# Fitting a minibinder to a permuted papain-like amidase

The starting design is a helical minibinder of 64 residues, set against a permuted papain-like amidase of the YaeF/Yiix C92 family from Prevotellaceae. All structures and effects on binding described here are computed, and none has been tested in the lab.

Target sequence: MVGVINLFCGCQTTRQRAANGMLIATERHLKTGDLLFAFDPRGNAITAVTSGVQGLKIDHVGIVLKDKKQVVVAEATSRKGVILTPLAEFLTHNTIPGDRYPSVVRGRLKTNFDEAVLRTRVNHYLGLPYDSLYMPDDSAMYCSELVQKCYVSKGGKAIFPTIPMSFHDASGQITPYWKAFYAQRHKAVPEGMSGTNPGQLSRDSVLKISALPSY

Starting binder: TFAELIIEEFIKGEGSHPRYYQFLLDLVFGFDPVSAKEFKKAYEKNKGRISEEARKLIERFLAE

Backbone model:
């Protein structure tokens, strides 16, 4: 019985040290303004109607904010709306159970952006509820909408465009999921309405996409 | 029904990350209370087809 306890303790300590080392390396390489795109390799109802960079099934995005040694991710979450999530928690939430590495890639702007405006707008939007209906107004916020509204060039121009939203899959059909989603809420599917999605953002040529540094 | 489509997402989503599962449950329990009762019924009928990790998350929501 003693050998089982020792093996268990030793494995946890070694695994914890490796995980801490990977987190520290990632924090060192991230910069304020980096985007973290989460993907689901098996796909889901969101990715059935969107397209991510390099075929990744991207369903979420957050904004890296770094102050001294603290790295947080600004994100619009279903449970808490617009919040700042510690990097370790963000990566854990976007790791498939059993995987060693998060299903996350980094997008870094190739051009300059106004960091002060980014921070001011993120702070302005903190606490807004999640926009479960994906509407364009500022009373609620979804993940890629937060990014689009917070990133401007030094000249004040929005860096990321909006697009007509699409809720149809590759076959050209609005999926049963999205039909039922809006029908349950007594709304028409807002096909063609101005919006964004994280897959579309990930494909923008202003971004250099790469694996997280510690992986 | 929408609840049944959400259950199918949990069944298909073997290998999905916790954020997506949390998102689905928030859609049902936080934004659509009519579907919450239907979801519980569909879950009990289908829970053997859902991964252990997703079942733990669902049952935490159901206990609330």
């Amino acid at each position: 019985m003693v050998g089982v306890i020792n093996l268990f303790c030793g494995c946890q300590t070694t695994r914890q040290r490796a995980a801490n080392g990977m987190l520290i390396a990632t924090e060192r390489h991230l910069k304020t303004g980096d985007l973290l795109f989460a993907f689901d390799p098996r796909g889901n109802a969101i990715t059935a109607v969107t397209s991510g960079v390099q075929g990744l099934k991207i369903d979420h995005v957050g904004i890296v904010l770094k102050d001294k040694k603290q790295v947080v991710v600004a994100e619009a979450t279903s449970r808490k709306g617009v919040i700042l999530t510690p990097l370790a928690e963000f990566l854990t939430h976007n790791t498939i159970p059993g995987d060693r590495y998060p299903s996350v890639v980094r997008g870094r702007l190739k051009t300059n952006f106004d960091e002060a405006v980014l921070r001011t707008r993120v702070n302005h939007y903190l606490g807004l509820p999640y926009d479960s209906l994906y509407m364009p107004d500022d009373s609620a916020m979804y993940c890629s909408e937060l990014v689009q509204k917070c990133y401007v060039s030094k000249g004040g121009k929005a860096i990321f465009p909006t697009i007509p939203m699409s809720f149809h899959d590759a076959s050209g059909q609005i999926t049963p999921y999205w039909k039922a989603f809006y029908a349950q809420r007594h709304k028409a599917v807002p096909e063609g309405m101005s919006g964004t999605n994280p897959g579309q953002l990930s494909r923008d040529s202003v971004l250099k996409i790469s694996a997280l540094p510690s992986y | 029904t929408f609840a049944e489509l959400i259950i199918e997402e949990f069944i298909k989503g073997e290998g999905s990350h916790p954020r997506y599962y949390q998102f689905l449950l928030d859609l049902v329990f936080g934004f659509d209370p009519v579907s919450a009762k239907e979801f519980k019924k569909a879950y009990e009928k289908n829970k053997g087809r859902i991964s252990e990790e997703a079942r733990k998350l669902i049952e935490r929501f159901l206990a609330e």

The binder's first helix lies along a target helix bearing Y177, A180 and F181. The following loop and the start of helix 2 meet a polar patch around the target's D40, D59, H93 and N94. The rest of helix 2 runs past the target's I46, S78, R79 and Y130, and helix 3 reaches its Q184.

Each trial makes substitutions in the best binder so far, called the parent.

## The central loop and its flanking helices

What happens with E to D at position 14 and Y to R at position 20? The design ranks far worse. In the parent, binder E14 makes a backbone hydrogen bond to target R42, while binder Y20 rests against target N44 and hydrogen-bonds to the backbone of A45. The variant cannot be placed reliably on the target. A flexible, charged arginine may be a poor stand-in for the ring, but the shortened acid could also matter.

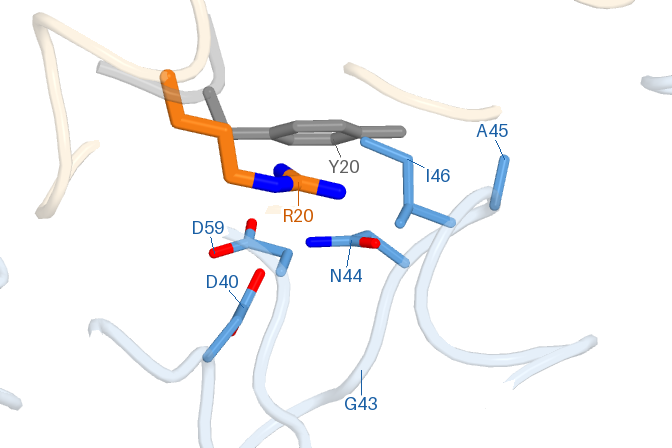
Y to R at position 20, overlaid on the parent's pose near target N44, A45 and I46, with the old side chain gray, the new one orange and target residues blue. In every panel, a dashed line is a polar contact in that particular model; the description keeps to bonds found in a majority of the models.

How does the binder fare with L to N at position 5 and P to Y at position 18? Predicted affinity falls. Binder L5 lies against target P176 and Y177, whereas asparagine keeps only Y177, and binder F2 loses its own contact with that ring. The new tyrosine leans on target P97, which proline only skims. A polar amide plausibly suits the nonpolar patch less well than leucine.

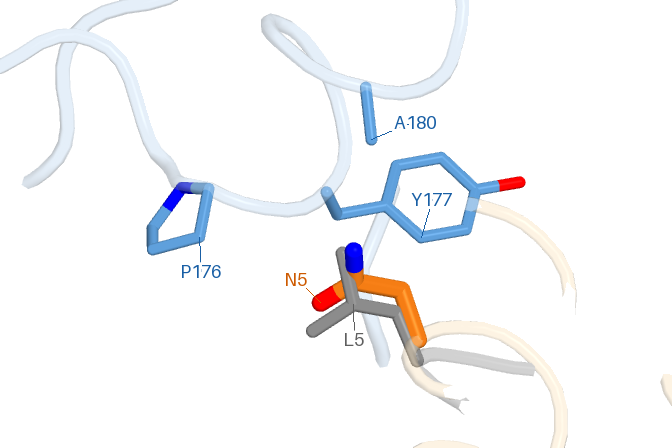
L to N at position 5, beside target P176, Y177 and A180.

What about E to K at position 9 with H to R at position 17? This variant is inferior by the score, and its placement is uncertain. The parent's E9 hydrogen-bonds to the backbone of target A45, and its H17 bonds to the backbone of target F39 while nestling against N94, T95 and I96. Lysine cannot accept a hydrogen bond as glutamate does, and arginine may be too long for the histidine's niche.

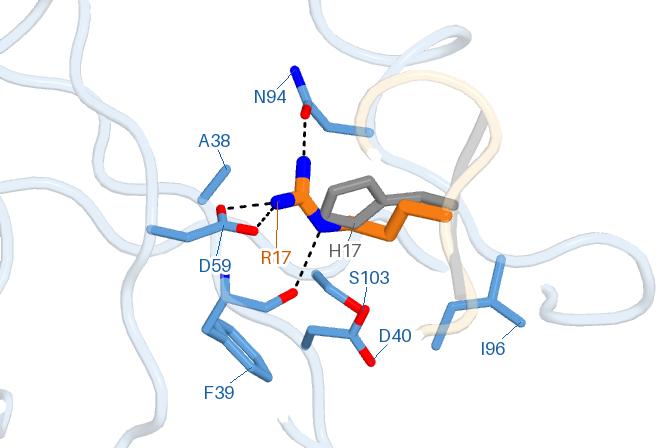
H to R at position 17, among target F39, D40, D59, N94 and I96.

Next, what follows from R to V at position 19 and L to K at position 27? The design ranks far worse, with no dependable binding arrangement. In the parent, R19 forms a salt bridge with target D59, hydrogen-bonds to N94 and the backbone of H93, and lies against H60. Valine has neither the reach nor the charge for that bridge. Lysine, meanwhile, replaces a leucine touching target F181, so either change could contribute.

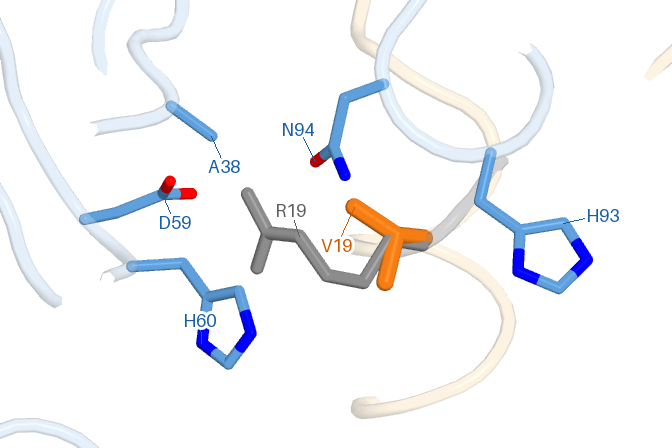
R to V at position 19, overlaid on the parent's pose near target D59, H60, H93 and N94.

## Around the target's Y177 and F181

What do L to V at position 5 and F to E at position 23 do? The modelled interface improves, and this variant becomes the parent. Valine keeps target Y177 and trades P176 for A180. Position 23 leaves target I46 and Y130 for S78, while binder L24 gains contact with Y177 and binder F2 loses it. The smaller side chains may let the helices settle differently, though neither substitution is tested alone.

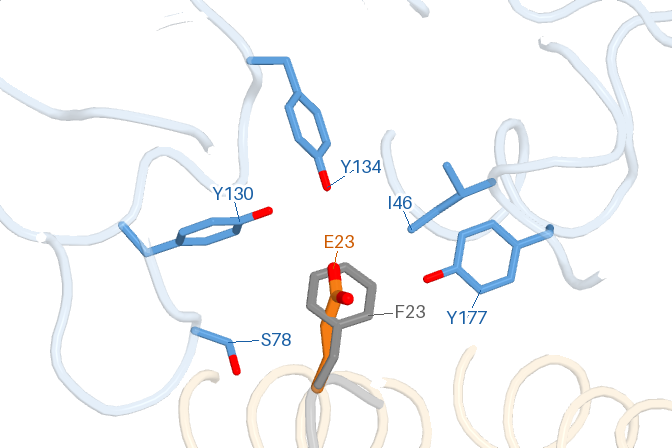
F to E at position 23, with target I46, S78, Y130, Y134 and Y177.

And G to I at position 13 with L to N at position 27? The binder is predicted to bind more tightly, so both are carried forward. Isoleucine only brushes target G43, where glycine has no lasting contact. Asparagine preserves leucine's contact with target F181, and its backbone now hydrogen-bonds to R185. Elsewhere, binder H17 gains a hydrogen bond to target D59 and binder P18 settles against H93, so the benefit may come from a shift in overall seating.

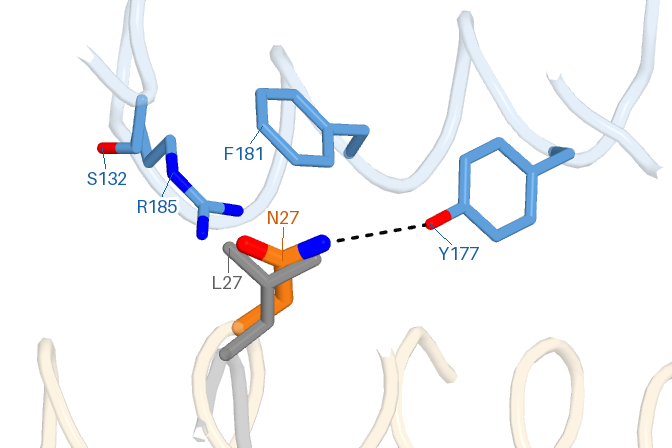
L to N at position 27, near target Y177, F181 and R185.

How do E to S at position 9 and E to Q at position 53 compare? Predicted affinity falls sharply. Serine loses the hydrogen bond and close contact that binder E9 makes with target A45, and merely grazes Y177. Position 53 stays at the fringe of target P97 with either side chain. Serine's short reach is the likelier cause, although binder P18 and F61 also slip away from target H93 and R79.

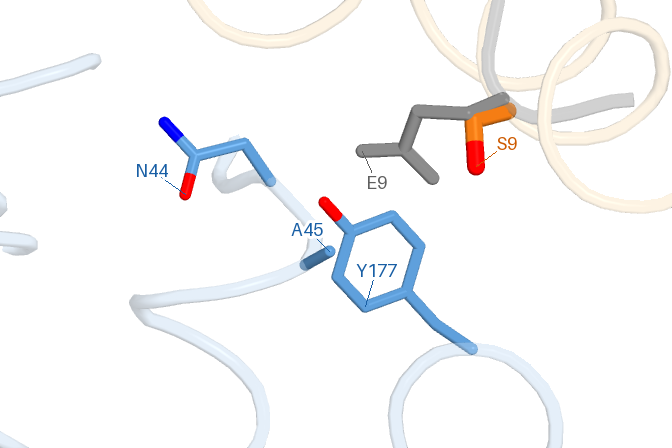
E to S at position 9, beside target N44, A45 and Y177.

## Helix 2 and its neighbours

What comes of P to T at position 18, E to W at position 23 and N to M at position 27? The design ranks worse. Tryptophan spreads across target I46, Y130, Y177 and W178, well beyond glutamate's contacts with S78 and Y134, and methionine adds Y130 and S132. But threonine hardly reaches target H93, and the hydrogen bonds from binder E9 to target A45 and binder H17 to target D59 disappear. The added bulk may come at the expense of those polar contacts.

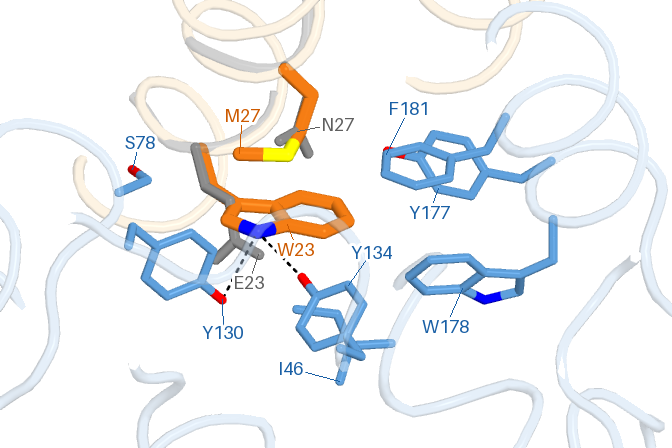
E to W at position 23 and N to M at position 27, among target I46, Y130, Y177, W178 and F181.

What is the effect of V to L at position 5, S to H at position 16 and P to Q at position 18? The modelled interface deteriorates badly. Histidine keeps serine's hydrogen bond to target D40 and also touches N44. However, leucine sits more loosely on target Y177 and A180 than valine, glutamine drifts from H93, and binder E9 releases target A45. The loss cannot be pinned on a single substitution.

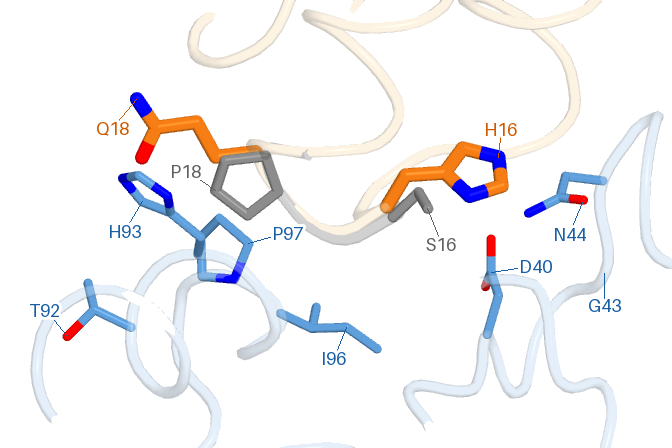
S to H at position 16 and P to Q at position 18, near target D40, N44, H93 and P97.

Where do P to A at position 18, L to F at position 24 and E to D at position 64 lead? The result is far inferior by the score. Alanine swaps proline's snug contact with target H93 for a backbone hydrogen bond, and phenylalanine touches Y177 as leucine does. Aspartate, perhaps too short, loses the salt bridge from binder E64 to target R79. Binder H17 and Y20 also give up their hydrogen bonds to target D59 and A45.

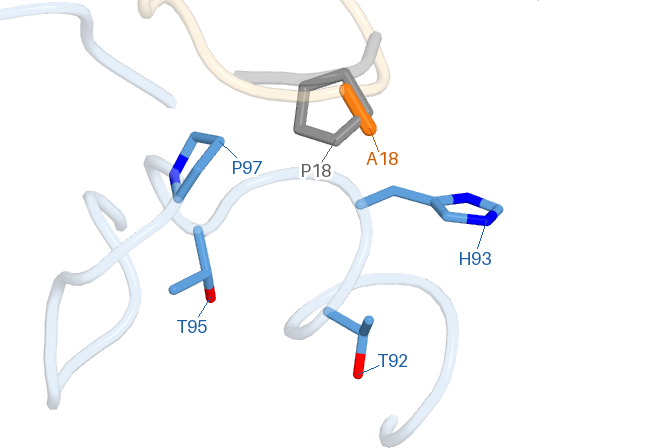
P to A at position 18, beside target T92, H93, T95 and P97.

How about L to A at position 24 and F to Y at position 61? The binder is predicted to bind more weakly. Alanine no longer reaches target Y177, and tyrosine only skims target R79, against which phenylalanine rests. Binder Y20 also loses its hold on target A45 and I46. Both substitutions loosen direct contacts, which probably explains the decline.

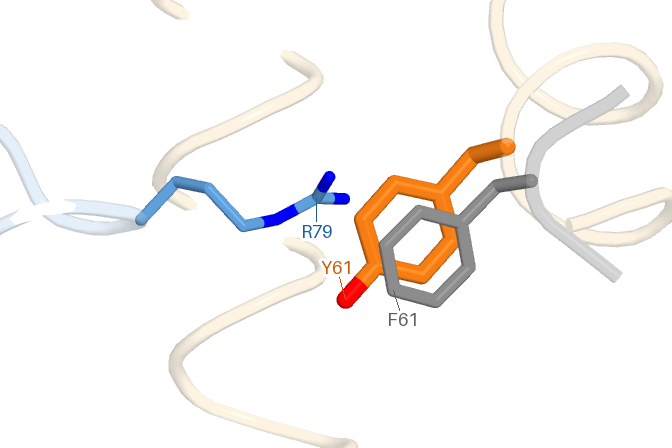
F to Y at position 61, next to target R79.

## Toward the target's Q184 and R185

What happens with P to Q at position 18 and D to L at position 32? The design ranks far worse. Leucine lies against target R185 but cannot make aspartate's hydrogen bond to Q184. Glutamine again loosens the contact with target H93, and binder H17 loses its bond to target D59. Proline's rigid ring may help shape the start of helix 2, though it is never replaced on its own.

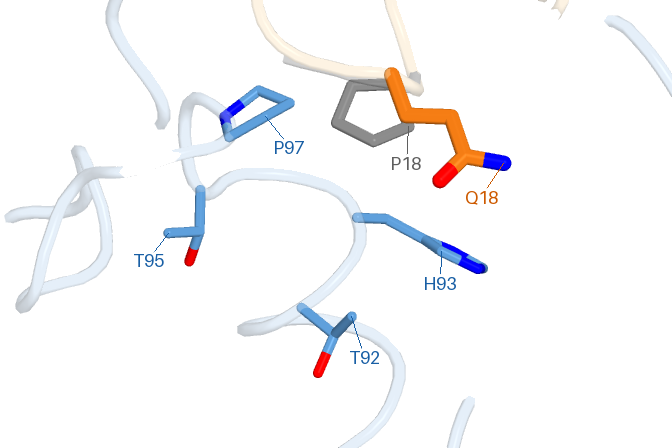
P to Q at position 18, with target T92, H93, T95 and P97.

What of I to V at position 6, F to A at position 31 and S to T at position 35? Predicted affinity rises, making this the new parent. Valine eases away from target Y177, alanine largely gives up phenylalanine's contact with Q184 and R185, and threonine keeps serine's hydrogen bond to Q184. Binder F2 regains target Y177, and binder E53 meets target P97. Less crowding may help, but the contacts do not clearly explain the gain.

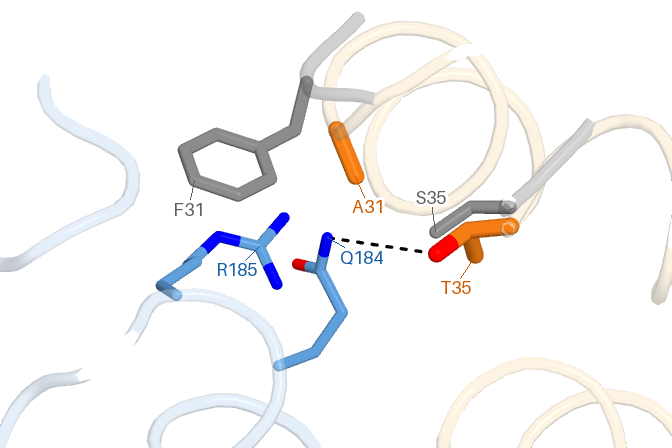
F to A at position 31 and S to T at position 35, beside target Q184 and R185.

## The charged patches at the target's D40, D59 and R79

How does the design respond to H to I at position 17 and R to H at position 19? It is far inferior by the score, and no trustworthy pose emerges. In the parent, both residues engage target D59, H17 by a hydrogen bond and R19 by a salt bridge. Isoleucine's side chain cannot hydrogen-bond, and histidine is shorter than arginine and usually neutral, so the acid probably loses both partners.

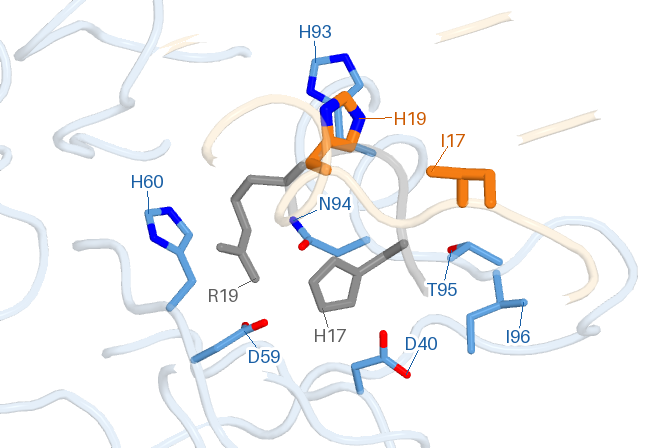
H to I at position 17 and R to H at position 19, around target D40, D59, H93 and N94.

What do S to A at position 16 and Q to D at position 22 bring? The modelled interface deteriorates. Aspartate turns glutamine's contact with target R79 into a salt bridge, but binder E64 loses its own bridge to that arginine, so the acids may be competing. Alanine lacks the hydroxyl that bonds to target D40, and neighbouring binder H17 loses its bond to target D59.

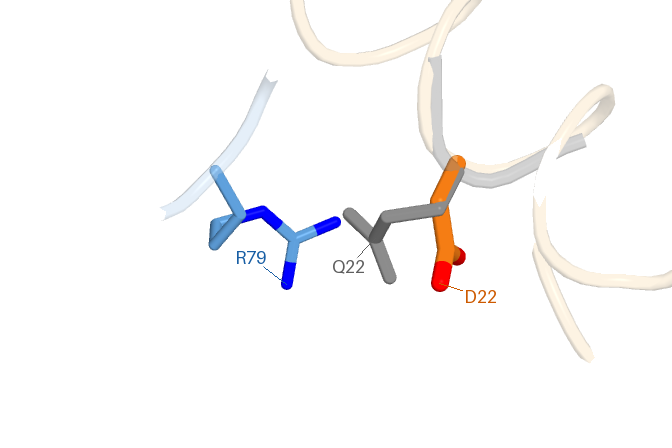
Q to D at position 22, next to target R79.

What results from H to S at position 17, N to W at position 27 and A to H at position 31? Predicted affinity falls. Serine retains only target N94, giving up D40, D59, T95 and I96. Tryptophan reaches target S78, Y130 and S132 but forfeits asparagine's bond to Y177 and the backbone bond to R185. The new histidine rests against target Q184 and R185. The added surface apparently does not repay the lost hydrogen bonds.

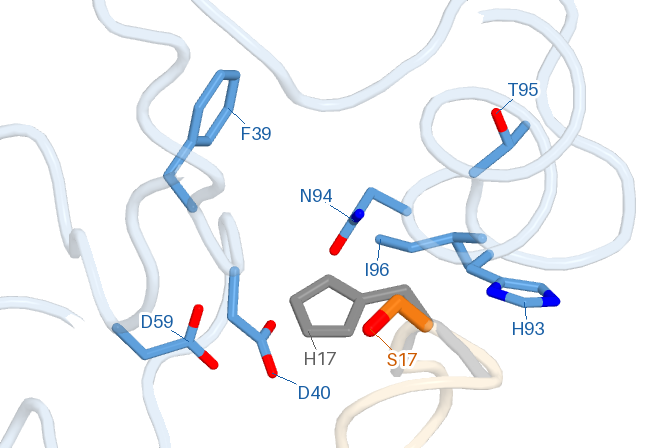
H to S at position 17, among target D40, D59, N94, T95 and I96.

## What this target wants

The best design carries V5, V6, I13, E23, N27, A31 and T35, and it ranks far better than the start, with a confidently modelled interface.

Final binder: TFAEVVIEEFIKIEGSHPRYYQELLDNVFGADPVTAKEFKKAYEKNKGRISEEARKLIERFLAE

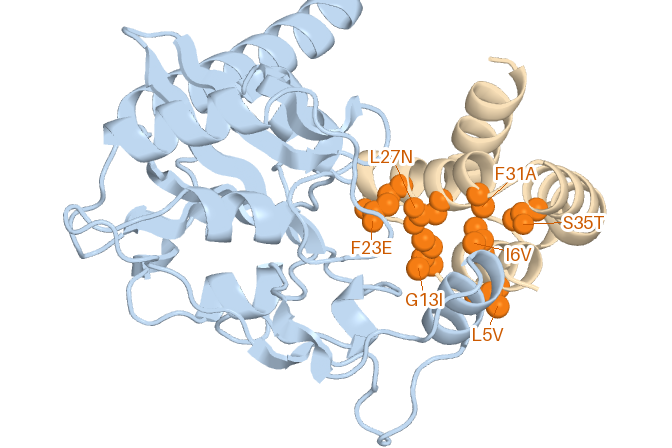
The final complex, with the target pale blue, the binder pale orange and side chains that differ from the start as orange spheres.

Substitutions always come in groups, so preferences at single positions are inferences. The predictions favor a polar core on the binder: H17 and R19 paired with target D59, S16 donating a hydrogen bond to D40, and P18 against H93. Beside it, the long acid E9 and the aromatic Y20 hold the backbone of target A45.

Along the target's Y177 helix, the predictions favor nonpolar F2, V5 and L24, with polar N27, D32 and T35 supplying hydrogen bonds. Target R79 is served by the binder's acidic D26 and E64 and the ring of F61.

The changes to avoid, by these predictions, are replacing H17, P18 or R19, shortening E9 or reversing its charge, and putting bulky hydrophobic side chains at positions 23 and 27. Against this target, extra contact tends not to pay when it costs existing hydrogen bonds.